# Nanobody edits against the ATP synthase epsilon chain

The nanobody covers a surface of the bacterial ATP synthase epsilon chain formed mainly by β-strands, together with adjoining loops.

Target sequence: MFVLNLVTPEKKLVTELEVDEVIVPAHKGQLDILPGHAPLMTTLATGILKYRAKGGTELQTVVVSWGYCEVHPDGVVILAEIAESLEEIDHERAQAQVKKAKQALLDPLLESDQIEMFQHKLERAQARLEALGAQEKDTLH

Starting nanobody: QLQLVESGGGLVQAGGSMRLSCAASRNSRRYIMGWHRQAPGKQRELVAKIFAGVTIYADSVKGRFTISRDNTKNTVYLQMNSLKVEDTAVYYCAAFNIITREEYWGQGTQVTVSS

Here is the predicted structure of the unmutated complex.
Amino acid sequence: MFVLNLVTPEKKLVTELEVDEVIVPAHKGQLDILPGHAPLMTTLATGILKYRAKGGTELQTVVVSWGYCEVHPDGVVILAEIAESLEEIDHERAQAQVKKAKQALLDPLLESDQIEMFQHKLERAQARLEALGAQEKDTLH
Amino acid sequence: QLQLVESGGGLVQAGGSMRLSCAASRNSRRYIMGWHRQAPGKQRELVAKIFAGVTIYADSVKGRFTISRDNTKNTVYLQMNSLKVEDTAVYYCAAFNIITREEYWGQGTQVTVSS
Repeated sequence: MFVLNLVTPEKKLVTELEVDEVIVPAHKGQLDILPGHAPLMTTLATGILKYRAKGGTELQTVVVSWGYCEVHPDGVVILAEIAESLEEIDHERAQAQVKKAKQALLDPLLESDQIEMFQHKLERAQARLEALGAQEKDTLH
Repeated sequence: QLQLVESGGGLVQAGGSMRLSCAASRNSRRYIMGWHRQAPGKQRELVAKIFAGVTIYADSVKGRFTISRDNTKNTVYLQMNSLKVEDTAVYYCAAFNIITREEYWGQGTQVTVSS
């Protein structure tokens, strides 16, 4: 039995779901985790996590930010500050967030910590749009 | 800058129970909280950790120990049942911030299990 748990401090997005595959945006690149994968612990970049229930054909998509992943013989634990399913993402709001963050970054008076904050907000909003665009197959790439 | 204070340790007979507490100095909801232990002459090892209700246990304590968390009190508990002499160690509370990747440690509390 190989299960996925995906949680944030605010919610339990996936609990004890038996899975055939979990694809995570690990710090050094995409990592594809199948049952029997060697144990590991890694941090996650802001990006797209995908998973497939055992016996299913559909990959489910989740946007994660500030994440941490542990792989064990019995499954995968994903701990994240932010985890959002496609149903939770509003396309127009994500577009507005990109525009707002880009505009904020034009301010020449920003301090370095403010720049990092707005850059992170931009990355997250862009990941949200990428997730929705991949579903529609008309992304900006 | 997060401070962790352990309490609840002491002497207990084998087969007995004990509950440890770890109070955090500020909101710890967004931390992976856990317990580690260091027996004499051994390296520190993970006992249990908890984040958002998800728990992970070392194999040696599964079924005997339970980690729990009260976010309103910023406190993590370790309920230790069916204690063995091999559980004798200094128990440390630890916190890991998943955003900043910083680790914080308490001072430790001694647990001694006598036969």

All structures here are predicted, and the binding outcomes are computed from their interfaces rather than measured. Each design edits the incumbent, the best design so far. Numbering runs sequentially along each chain and follows no antibody scheme.

## K49N

K49N, in CDR2, is predicted to diminish binding sharply. The starting lysine forms a salt bridge with target E70, whereas the edited nanobody cannot be placed reliably. A short, neutral asparagine probably cannot replace that charge pairing, and K49 stays.

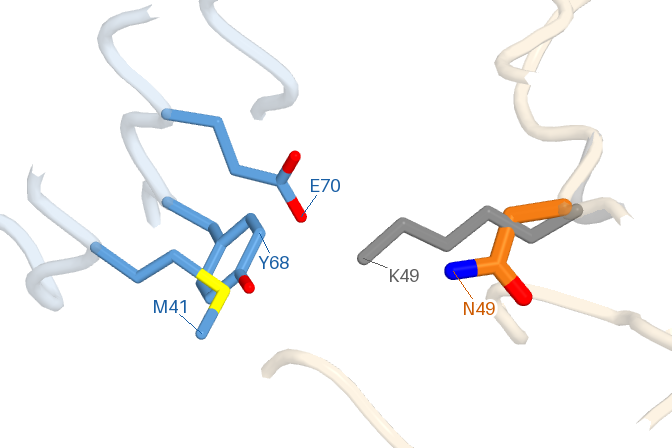
K49N is overlaid on the earlier pose, with the old side chain gray, the new one orange, and target M41, Y68 and E70 blue. These views use one predicted model apiece and draw its polar contacts as dashes; a bond that most other predictions lack is treated as absent in the text.

## I32Y

Computed binding goes up with I32Y in CDR1. Tyrosine keeps the isoleucine's packing against target Y68 and L79, and also lies against E70 and hydrogen-bonds to it. A ring tipped with a hydroxyl seems well suited to this boundary between hydrophobic and acidic surface. Elsewhere, binder V54 gains contact with target N5, and binder I98 with target L79. This design becomes the incumbent.

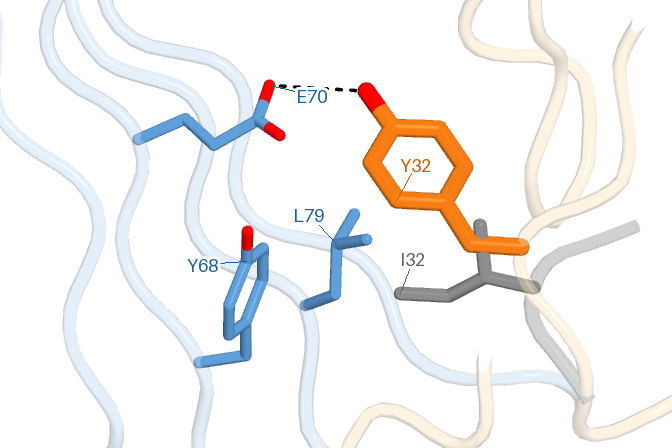
I32Y is shown with target Y68, E70 and L79.

## A52W

The CDR2 edit A52W is expected to hurt binding badly and is dropped. Alanine rests against target V7, while tryptophan meets T8 and P9 instead. Neighbouring binder F51 loses its contacts with target V7 and P9, suggesting that the bulky indole crowds it out of position.

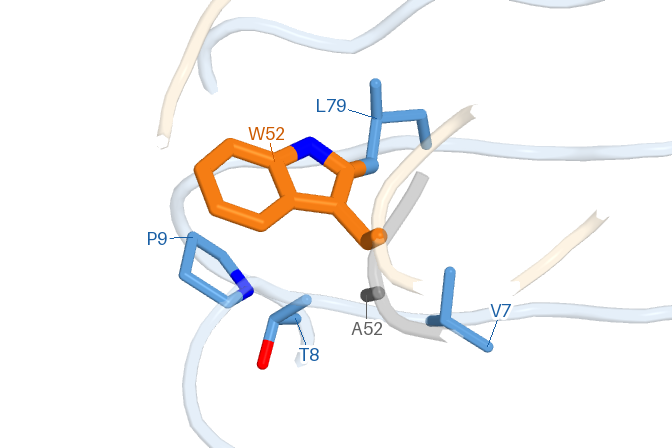
A52W appears beside target V7, T8, P9 and L79.

## R30T

With R30T in CDR1, computed binding goes down. The incumbent's arginine lies against target E81 and forms a salt bridge with it, but threonine contacts only P9. The shorter side chain apparently cannot reach the glutamate, and R30 is retained.

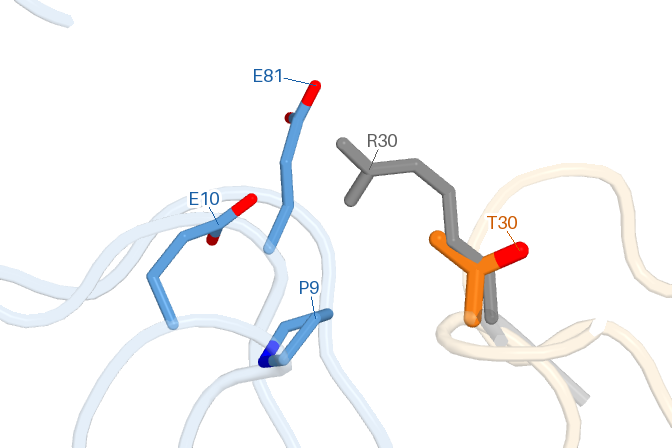
R30T is drawn with target P9, E10 and E81.

## F51E

Computed binding goes down steeply with F51E in CDR2. Phenylalanine sits among target V7, T8, P9 and L79, and with glutamate there is no dependable model of the complex. Burying a charge on this largely nonpolar patch is probably costly. The incumbent stands.

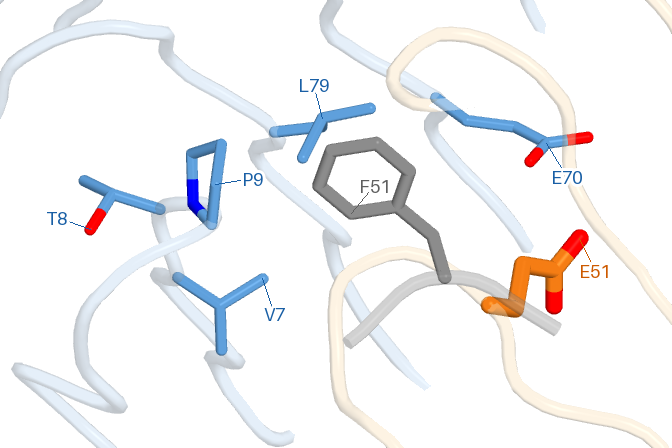
F51E is shown among target V7, T8, P9, E70 and L79.

## R30D

R30D is expected to hurt binding and is not kept. Aspartate gives up the arginine's packing and salt bridge with target E81 and only grazes P9. Short reach is again a plausible cause, perhaps with repulsion from the nearby target glutamates.

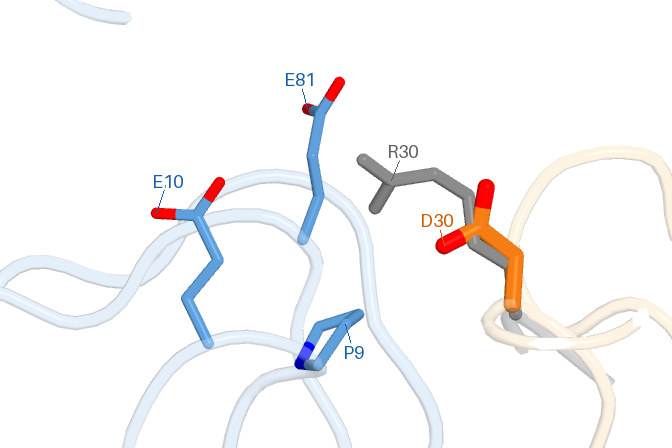
R30D appears with target P9, E10 and E81.

## Y32N

Y32N is predicted to diminish binding greatly. Asparagine still touches target L79, but loses the packing against Y68 and E70 and the hydrogen bond to E70. Polarity seems of little use here without the ring's length and surface, so Y32 stays.

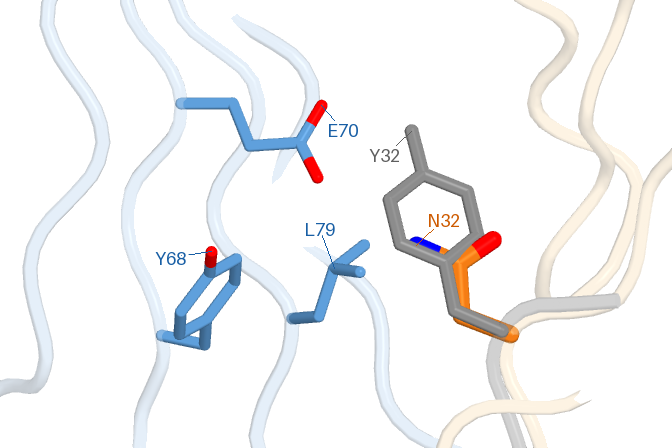
Y32N is drawn beside target Y68, E70 and L79.

## R30Y

R30Y leaves computed binding essentially unchanged. Tyrosine forms no salt bridge, but it rests against target P9 and E81, and that packing may offset the lost charge pair. The incumbent keeps its arginine.

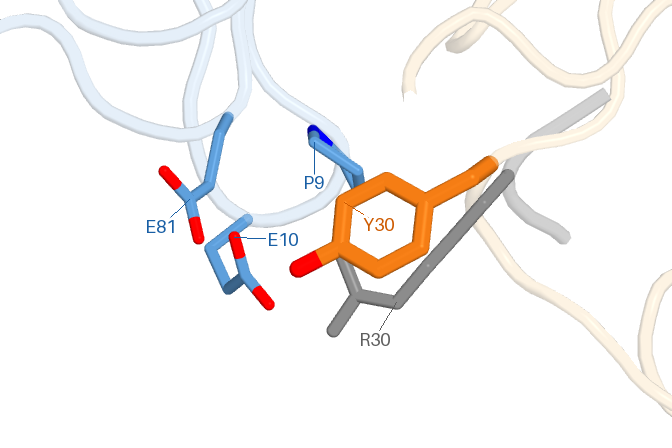
R30Y is shown near target P9, E10 and E81.

## I98F

In CDR3, I98F is predicted to boost binding. The incumbent's isoleucine contacts target L79, while phenylalanine spreads across Y68, L79 and A80. The broader ring probably covers this hydrophobic strand surface more fully. Although binder R29 loses its salt bridge with target E10, the design becomes the incumbent, carrying I32Y+I98F.

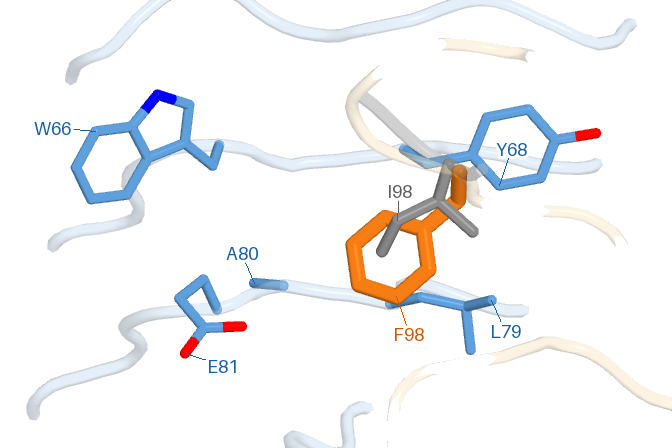
I98F appears with target W66, Y68, L79, A80 and E81.

## R30H

Computed binding holds about level with R30H, which is not adopted. In this incumbent, arginine touches target P9 and forms salt bridges with E10 and E81; histidine instead hydrogen-bonds to E81. Binder R29 loses a hydrogen bond to the backbone of target P9 but takes over the salt bridges with E10 and E81, which may compensate.

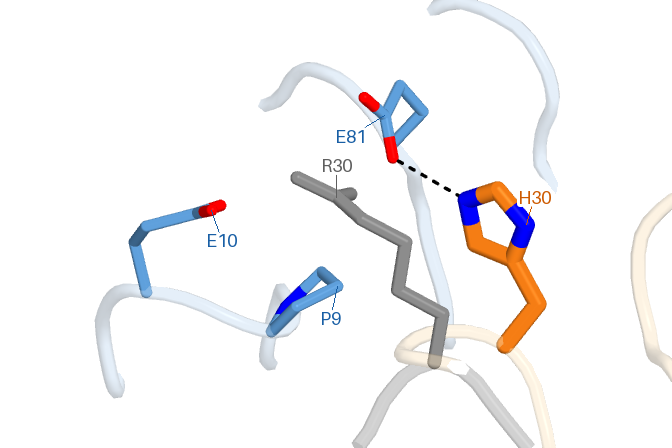
R30H is drawn alongside target P9, E10 and E81.

## F98P

F98P is expected to hurt binding severely. Proline keeps contact with target Y68 but not with L79 or A80. Binder F51 also parts from target T8, and binder R101 from target T43. Besides offering less surface, proline may distort the CDR3 backbone. F98 remains.

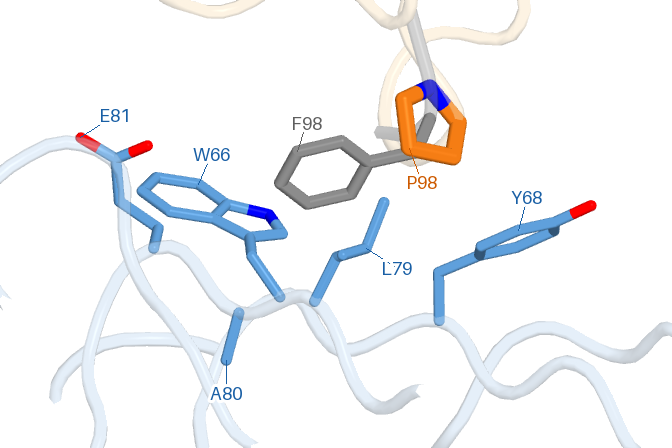
F98P is shown with target W66, Y68, L79, A80 and E81.

## G53D

The CDR2 edit G53D makes little difference to predicted binding. Glycine only brushes target K12, whereas aspartate lies against it and forms a salt bridge. These added contacts do not explain the flat result, and the incumbent keeps G53.

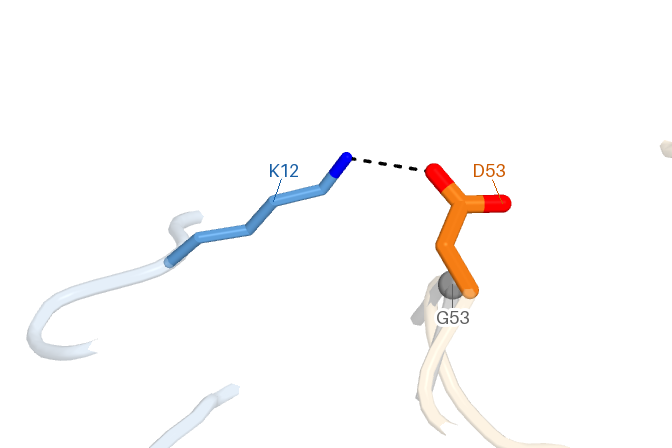
G53D appears next to target K12.

## A52N

A52N is expected to help binding. Asparagine preserves the alanine's contact with target V7, adds packing against K12 and hydrogen-bonds to the backbone of T8. Its amide appears long enough to reach the target main chain yet compact enough to leave binder F51 undisturbed. The incumbent now carries I32Y+A52N+I98F.

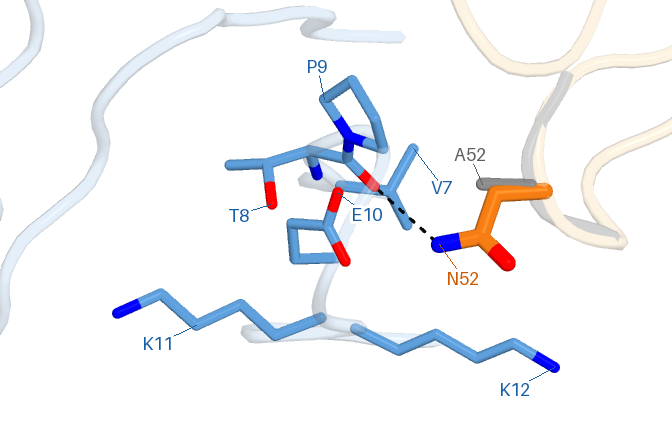
A52N is drawn with the target segment from V7 to K12.

## Y32I

Computed binding goes down when Y32I restores the starting residue. Isoleucine holds on to target Y68 and L79 but neither touches nor hydrogen-bonds to E70, and binder R101 loses contact with target T43. This supports the inference that tyrosine's advantage lies in reaching E70, and Y32 is retained.

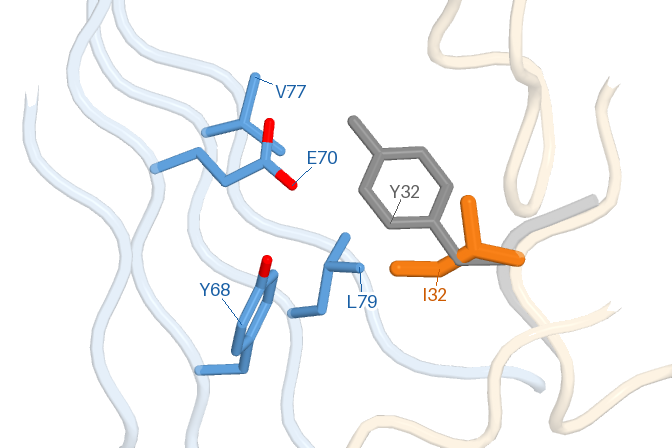
Y32I is shown beside target Y68, E70, V77 and L79.

## F51Q

F51Q is predicted to diminish binding drastically and is discarded. Without the ring that covers target V7, T8, P9 and L79, the nanobody again has no trustworthy placement. Since neutral glutamine fares as poorly as glutamate, lost hydrophobic packing is a likelier shared cause than charge.

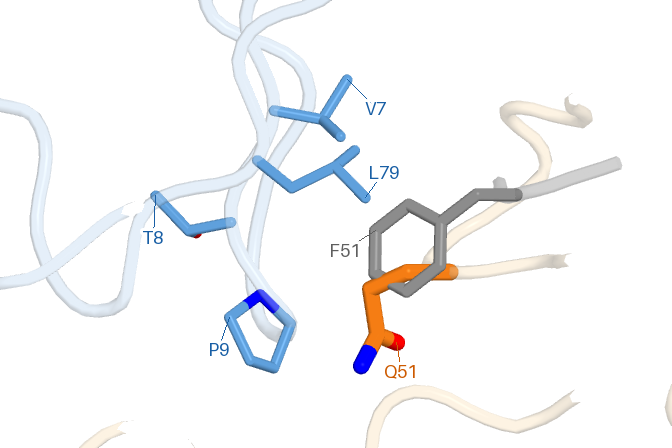
F51Q appears among target V7, T8, P9 and L79.

## F98L

The edit F98L is expected to hurt binding, so the incumbent stands. Leucine contacts target L79 and A80 but misses Y68, suggesting that ring-to-ring contact is part of phenylalanine's value. Elsewhere, binder I99 gains contact with target E81, while binder framework residue K62 loses its salt bridge with target D74.

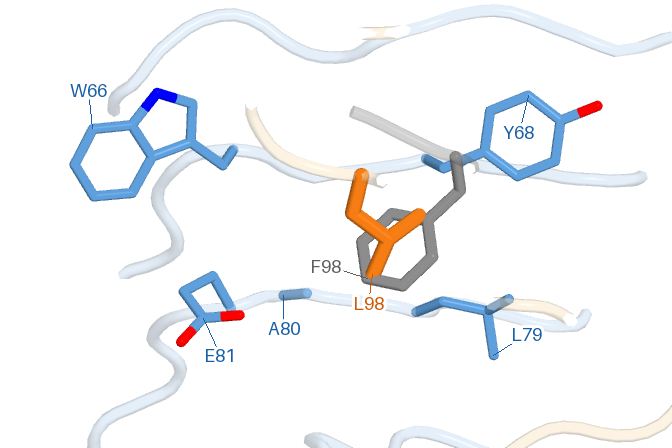
F98L is drawn with target W66, Y68, L79, A80 and E81.

## I32Y+A52N+I98F

The best design overall is I32Y+A52N+I98F. Its predicted binding is far better than that of the starting nanobody, and its interface is modelled with confidence.

Final nanobody: QLQLVESGGGLVQAGGSMRLSCAASRNSRRYYMGWHRQAPGKQRELVAKIFNGVTIYADSVKGRFTISRDNTKNTVYLQMNSLKVEDTAVYYCAAFNFITREEYWGQGTQVTVSS

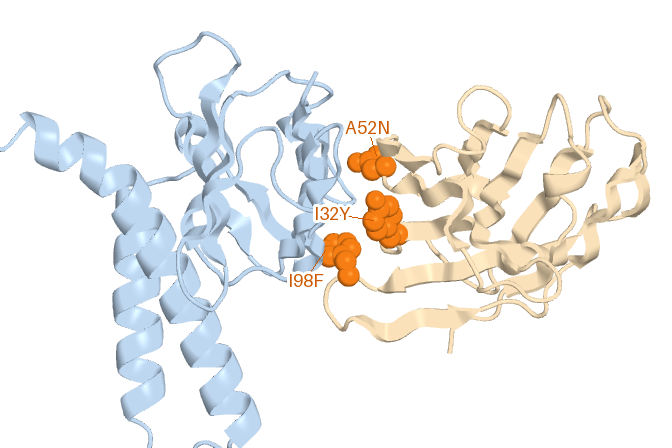
The whole final complex shows the target in pale blue and the binder in pale orange, with the I32Y+A52N+I98F side chains as orange spheres.

## What the predictions favor

The predictions favor aromatic binder residues gathered around target L79. Binder F51 covers the target stretch from V7 to P9, binder F98 spans target Y68 and A80, and binder Y32 links target Y68 to E70. Polar partners complete this core: a lysine at binder position 49 pairs with target E70, and a compact asparagine at position 52 bonds to the backbone of target T8.

Binder position 30 is more permissive. Arginine, tyrosine and histidine all reach target E81 and fare similarly. At binder position 53, an added salt bridge with target K12 brings no clear computed gain.

On the binder, the predictions argue against polar replacements for F51, removing the charge of K49, a bulky residue at 52, and short side chains such as threonine or aspartate at 30. They also disfavor giving up the rings at 32 and 98, especially for asparagine at 32 or proline at 98.